Mutating a minibinder against Pontibacterium aminopeptidase N

The chemical problem at this site is to cover greasy and polar groups that lie side by side. Two short stretches of the target, each part helix and part loop, mix leucine and proline with serine, charged side chains and exposed backbone. A binder that displaces water here must pack against the nonpolar atoms while finding partners for the polar ones.

The target is aminopeptidase N from Pontibacterium, possibly a single domain of it: MNATTCPTPSPLNDEAFISAFEDLSLSPELFDHKGHMRICWLYLNRYSLDIALQRTCDGIQSYATSLGATDKFDYPLTAAFVRIMSQRVDADTTANWATFLDQNKDLVDDAKGVIRQYDATLVK

The starting design is a helical minibinder of 93 residues: SLKELIRKKQYEEFSKNLSKLSGKSLEKIIIIAGNRISYNKEFLTEEEYEELLERIADIKERNEEYLGKEVSKEKKLEVINELIQIVFEVLQQ

Structure prediction before any mutation:
Amino acid sequence: MNATTCPTPSPLNDEAFISAFEDLSLSPELFDHKGHMRICWLYLNRYSLDIALQRTCDGIQSYATSLGATDKFDYPLTAAFVRIMSQRVDADTTANWATFLDQNKDLVDDAKGVIRQYDATLVK
Amino acid sequence: SLKELIRKKQYEEFSKNLSKLSGKSLEKIIIIAGNRISYNKEFLTEEEYEELLERIADIKERNEEYLGKEVSKEKKLEVINELIQIVFEVLQQ
Repeated sequence: MNATTCPTPSPLNDEAFISAFEDLSLSPELFDHKGHMRICWLYLNRYSLDIALQRTCDGIQSYATSLGATDKFDYPLTAAFVRIMSQRVDADTTANWATFLDQNKDLVDDAKGVIRQYDATLVK
Repeated sequence: SLKELIRKKQYEEFSKNLSKLSGKSLEKIIIIAGNRISYNKEFLTEEEYEELLERIADIKERNEEYLGKEVSKEKKLEVINELIQIVFEVLQQ
């Protein structure tokens, strides 16, 4: 039955997605919550945490500014998200985007709840 | 009205941000402008939105031979100013 087939996560291949994000031309329809997860995942699989953090935060800020949505960029929230994603990428040996989504449904469905839990572990 | 004040702010930010894009290719400038319009559709009537998309498509068509190529900064600023102008004209009715 085709009802259990994993959906294709995006129409752009990885290189095209990164390129469009970095040159600010990425369609906003492709930069929903999963799009945010995807760019972060791509950077974490290509770079160290420090570089991935910088590129994710700076890139999202630039992209939001290009859309007139600078007010929507939240650096602390984004940084926490990248750090959580880094832990999940480190635990995942497949380096496959569809598999990553399937294994991290809490981040897909309730990222803010996951971030609040993460922050609570740091406050102590 | 509140809608008119929000639209005026959006136009001013559009103009300011677009003027900073002369370092990008002409094709990317046009795409970024279109993305900005579509992202902010809620501040436009359906008629304004469709007219803007049509006029952006016209600008892209008239500049078809330059897309994907290096062009002068002057040509890019010309297109940027044209994009800014069509938004001004559409928002004035």

All structures and binding effects here are model predictions, and experiments could show otherwise.

At the start, the binder's second helix supplies most of the interface. Its K28, I31, I32 and N35 meet the target stretch from D23 to P28, while R36, Y39 and N40 gather around target L67. Binder N17, in the first helix, and K24, in the connecting loop, also make contact. Every mutation is in the binder, and each trial is compared with the parent sequence, the best design up to that point.

Trial 1. When R36F and S38A are applied, predicted binding to the target strengthens. Both positions lie in the second helix. R36 packs against target L67 and G68, and F36 covers the same residues, while position 38 has no lasting target contact as serine or alanine. A phenyl ring plausibly suits a leucine and a bare glycine better than a charged, flexible arginine does, and alanine generally favors a helix more than serine. Since the mutations arrive together, neither can take the credit. Both enter the parent sequence.

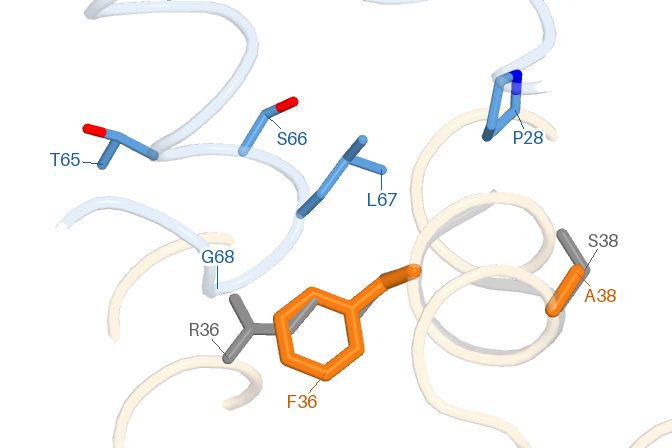
R36F and S38A near target P28, T65, S66, L67 and G68, with old side chains in gray, new ones in orange and target residues in blue. These views use one predicted model apiece and draw its polar contacts as dashes; the description keeps to bonds found in a majority of the models.

Trial 2. Next is N17I, which is predicted to help binding. In the first helix, N17 hydrogen bonds to the backbone of target T65. Isoleucine gives up that bond and packs against target S66, and binder F36 loses touch with target G68. A hydrogen bond that competes with water may be worth less here than nonpolar packing, and isoleucine costs less to remove from solvent. N17I is carried forward.

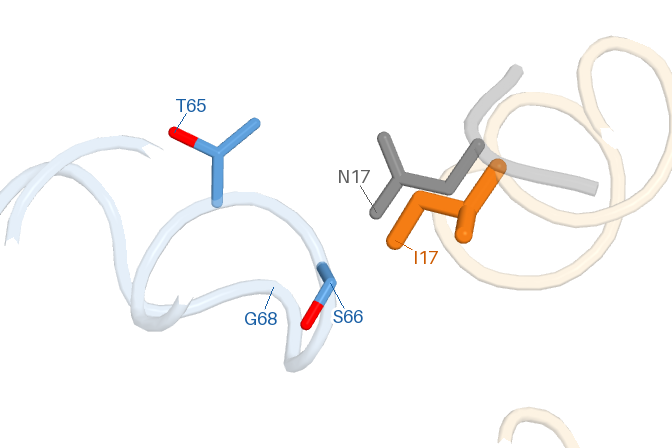
N17I with target T65, S66 and G68.

Trial 3. Between the parent sequence and the K24G variant, the better predicted binder is the parent. Binder K24 sits in the loop between the first two helices and rests against target L24, a contact that glycine cannot keep. The hydrocarbon stem of lysine probably serves as a nonpolar cover for the leucine, and glycine may also loosen the loop. K24 stays.

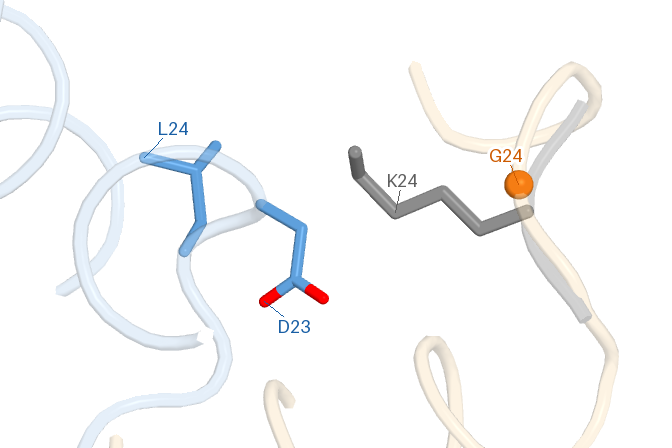
K24G with target D23 and L24.

Trial 4. With K3R and L21R applied, modelled binding weakens sharply. Both are in the first helix, and neither original residue has a persistent target contact. R3 remains out of contact, while R21 only grazes target L24 and S66. The swap at position 3 conserves charge, whereas the one at 21 puts a charge in place of a hydrophobic group near the interface. That makes L21R the likelier cause, though this pair cannot establish it. Neither is kept.

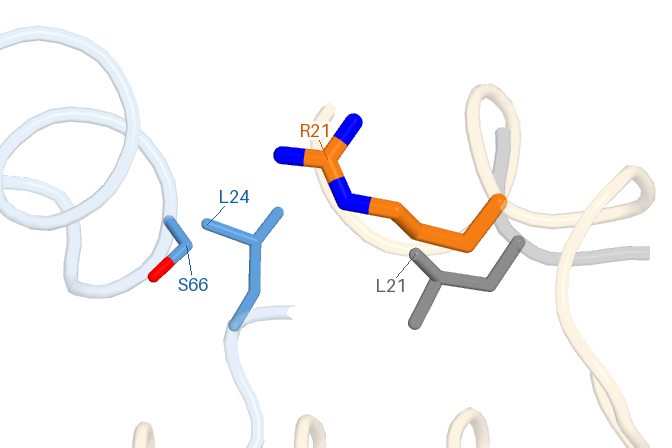
L21R in trial 4, with target L24 and S66.

Trial 5. Consider L21R with T45S. The pair is expected to hurt binding badly. Position 45, in the loop after the second helix, makes no stable contact with the target as threonine or serine. R21 again brushes target L24 and S66. A second large loss with a different companion mutation points toward the shared arginine. The parent sequence stands.

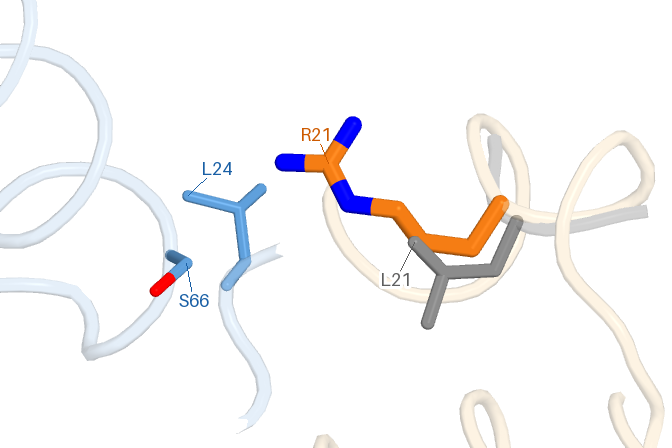
L21R in trial 5, with target L24 and S66.

Trial 6. Of the parent sequence and the variant with L21R alone, the parent is computed to bind far better. The arginine is therefore enough to cause a large loss. R21 packs against target L24, where the leucine had no regular contact, so the contacts alone do not explain the result. L21 may help hold the binder's helices together, or the charged guanidinium may be poorly solvated beside the target leucine. L21 is retained.

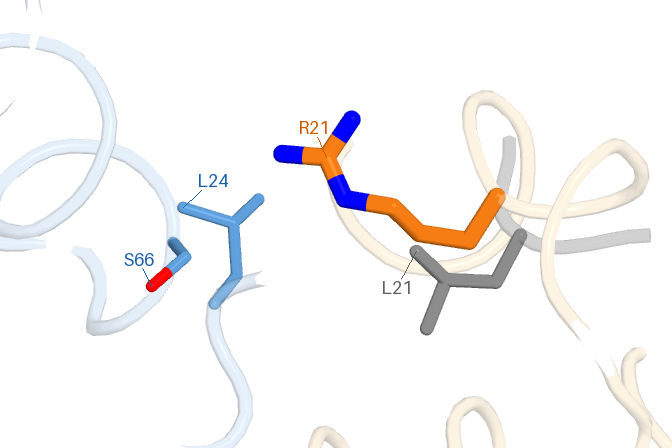
L21R alone, with target L24 and S66.

Trial 7. When K60V is applied, predicted binding persists about unchanged. Position 60 is in the third helix, away from the target with either side chain. Binder F36 regains its contact with target G68, without evident benefit. A position this remote apparently tolerates the loss of a charge, but with nothing gained the parent sequence keeps K60.

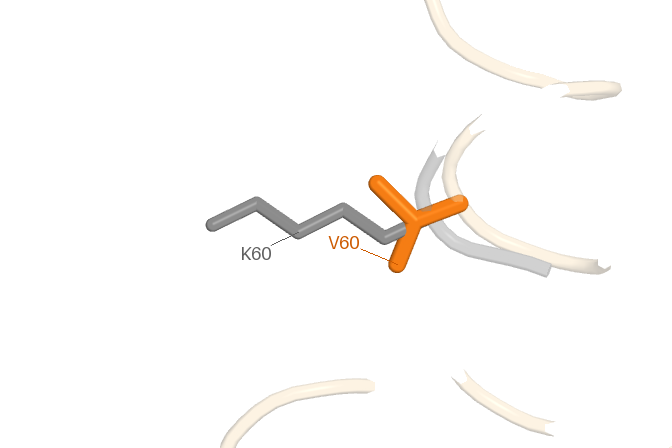
K60V, with no target residue close enough to be drawn.

Trial 8. Now take L21R with E54S, which is predicted to harm binding severely. Position 54, in the third helix, has no sustained target contact before or after, and R21 makes only glancing contact with target L24 and S66. The result resembles that of L21R alone, so E54S offers no apparent rescue and its own effect is unknown. Both are dropped.

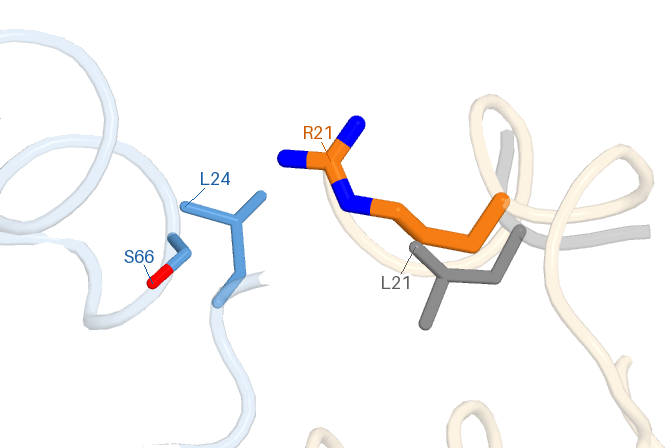
L21R in trial 8, with target L24 and S66.

Trial 9. Between the parent sequence and the F36H, Y39K variant, the prediction favors the parent by a wide margin. In the parent, F36 lies against target L67, and Y39, one helical turn along, packs on target P28, L67 and A69 and hydrogen bonds to target K72. The variant has no reliable modelled placement, so its contacts cannot be read. Making both positions more polar probably strips cover from the hydrophobic patch, and K39 could repel target K72. The blame cannot be divided, and neither mutation is kept.

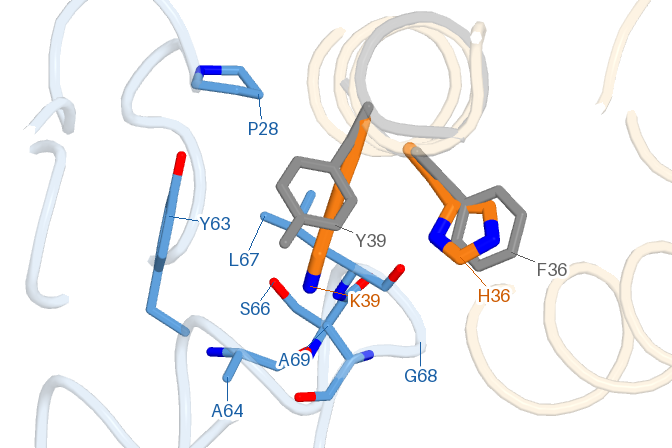
Y39K and F36H laid onto the parent's pose, with target P28, Y63, A64, S66, L67, G68 and A69.

Trial 10. When K28R is applied, binding is expected to weaken. K28, early in the second helix, packs against target D23 and S25, forms a salt bridge with D23 and hydrogen bonds to S25. Arginine preserves the packing and salt bridge with D23 but loses S25 altogether. Positive charge alone seems insufficient: the compact ammonium tip of lysine may fit between these partners better than a broad, flat guanidinium. K28 stays.

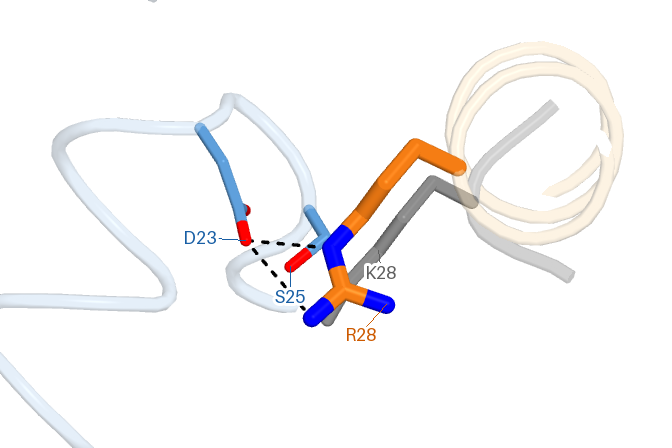
K28R with target D23 and S25.

Trial 11. Next comes F36H alone, which is predicted to hurt binding. Histidine still packs against target L67 and adds a hydrogen bond to the backbone of target S66. That bond presumably fails to repay the cost of placing a smaller, more polar ring against leucine. The loss is milder than in trial 9, suggesting that Y39K adds to the damage there. F36 is retained.

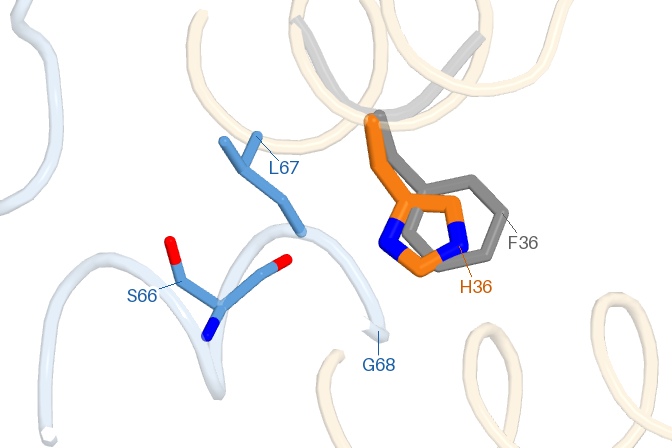
F36H with target S66, L67 and G68.

Trial 12. Of the parent sequence and the K28N, F36K variant, the parent is much the better predicted binder. No trustworthy bound arrangement emerges for the variant. Asparagine is neutral and probably too short to replace the links from K28 to target D23 and S25, while lysine at 36 brings a charge to where the phenyl ring covered target L67. Both stretches of the site may suffer at once, but the shares are unknown. The parent sequence is unchanged.

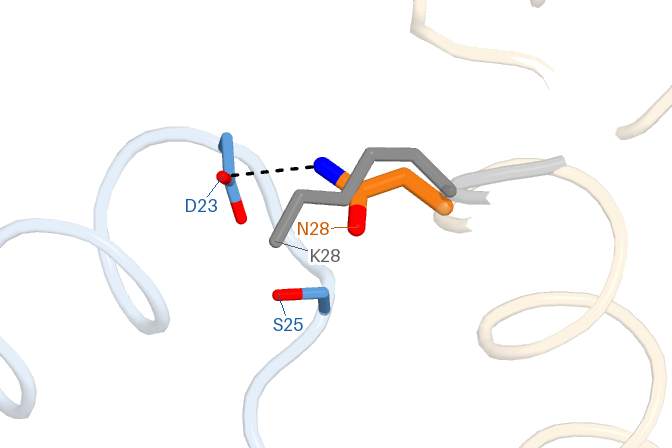
K28N with target D23 and S25.

Trial 13. With N35F and Y39L applied, predicted binding falls steeply, and the binder cannot be placed with confidence. In the parent, N35 hydrogen bonds to the backbone of target S25 and L26 and packs against P28. Phenylalanine cannot form those bonds and may crowd the target loop. Leucine at 39 stays hydrophobic but lacks the tyrosine's ring and the hydroxyl that can reach target K72. Either mutation could be responsible, and both are discarded.

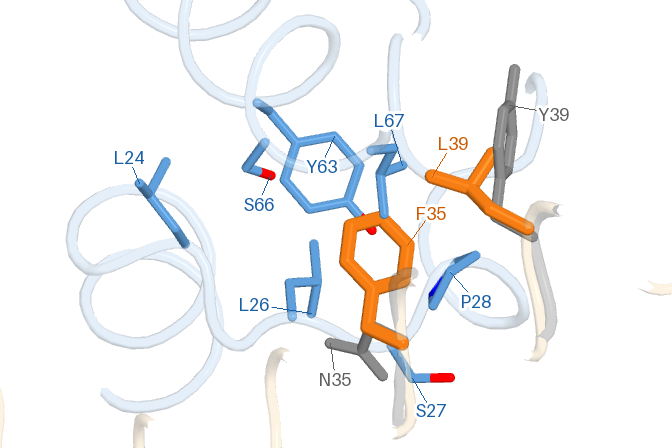
N35F and Y39L laid onto the parent's pose, with target L24, L26, S27, P28, Y63, S66 and L67.

Trial 14. Consider Y39M with N40V. Together they are expected to hurt binding greatly, and the modelled placement is again uncertain. N40, late in the second helix, hydrogen bonds to the backbone of target L67 in the parent. Valine has no polar side-chain group to do so, and methionine is a poor substitute for Y39 as a partner to target K72. Losing neighboring polar links may unseat this end of the helix, though the pair does not show which matters more. Neither is carried forward.

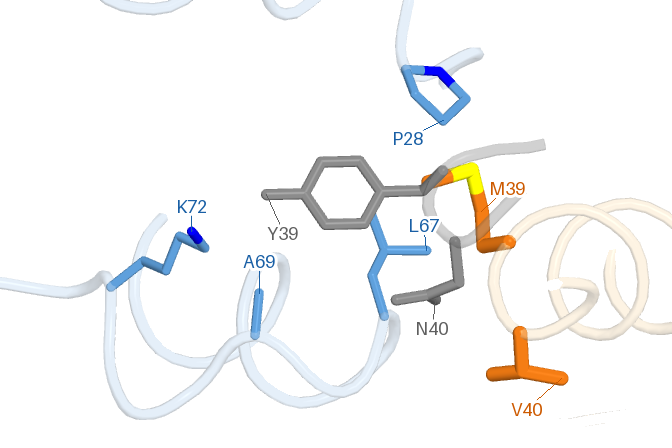
Y39M and N40V with target P28, L67, A69 and K72.

Trial 15. Between the parent sequence and the Y39I variant, the parent is computed to bind far better. This single mutation leaves the binder without a dependable position on the target. Isoleucine is shorter than tyrosine and branches close to the backbone, so it probably cannot span target P28, L67 and A69, and it has no hydroxyl for K72. Hydrophobicity alone does not appear to satisfy this position. Y39 stays.

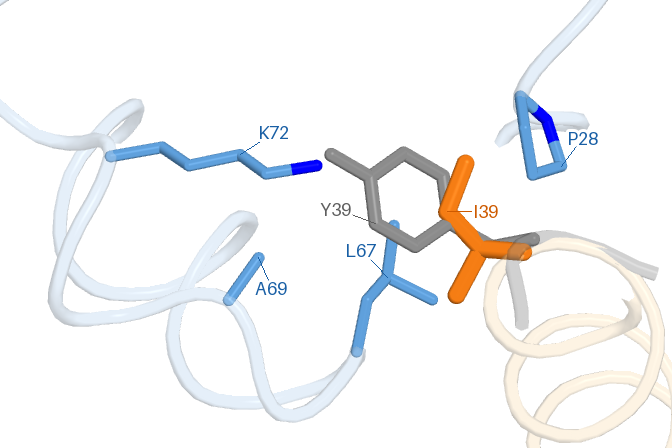
Y39I with target P28, L67, A69 and K72.

Trial 16. When N40F is applied, modelled binding weakens greatly. The hydrogen bond to the backbone of target L67 disappears, and the phenyl ring finds no lasting target contact in return. Although the partner is a leucine, position 40 addresses its polar backbone, which likely explains why a small amide serves better than a large hydrophobe. N40 is retained.

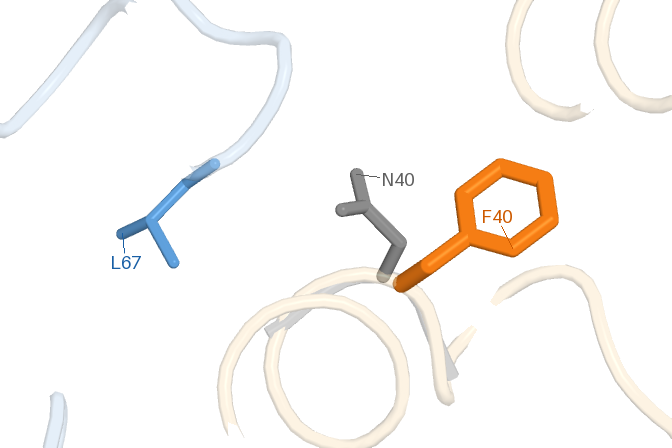
N40F with target L67.

Trial 17. Now take Y39M alone, which is predicted to hurt binding. Methionine keeps the packing on target P28 and L67 but loses A69 and the hydrogen bond to K72. Elsewhere, binder Q10 gains a hydrogen bond to the backbone of target G68 and F36 again touches G68, without making up the deficit. The long, flexible side chain may imitate tyrosine better than isoleucine can, which would account for the smaller loss. Comparison with trial 14 suggests that N40V deepens the damage there. The parent sequence keeps Y39.

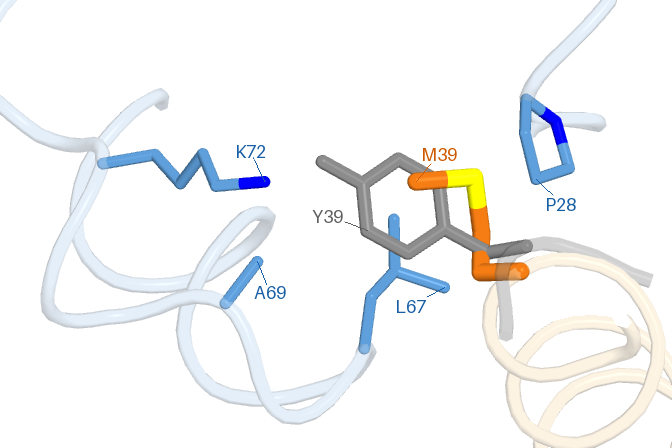
Y39M with target P28, L67, A69 and K72.

The best design overall is the one from trial 2, carrying N17I, R36F and S38A. It is predicted to bind far better than the start, with a confidently modelled interface.

Its sequence is: SLKELIRKKQYEEFSKILSKLSGKSLEKIIIIAGNFIAYNKEFLTEEEYEELLERIADIKERNEEYLGKEVSKEKKLEVINELIQIVFEVLQQ

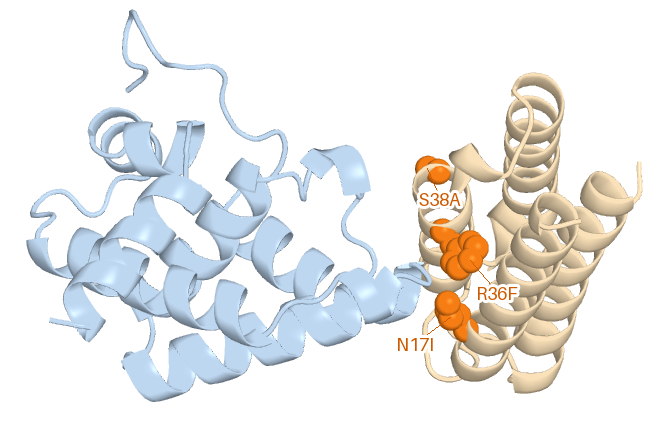
The final complex, with the target in pale blue, the binder in pale orange and side chains that differ from the start as orange spheres.

For this target, the predictions favor a helix that combines nonpolar cover with well-placed polar groups. Around target L67, they favor phenylalanine at binder position 36, tyrosine at 39 to bridge P28, L67 and A69 and reach K72, and asparagine at 40 for the backbone. Isoleucine is preferred to asparagine at 17, against target S66. On the other stretch, they favor lysine at 28 to engage both D23 and S25, and the long side chain of K24 over target L24. Binder N35 bonds to the backbone of target S25 and L26, though it is never mutated alone. Binder I31, I32 and E13 pack on target S25, L24 and G68 respectively and remain untested.

The predictions disfavor polar replacements for F36, aliphatic replacements for Y39, hydrophobes in place of the backbone-binding asparagines, arginine at 28 and glycine at 24. They also strongly favor keeping leucine over arginine at 21, even though that leucine makes no lasting contact with the target.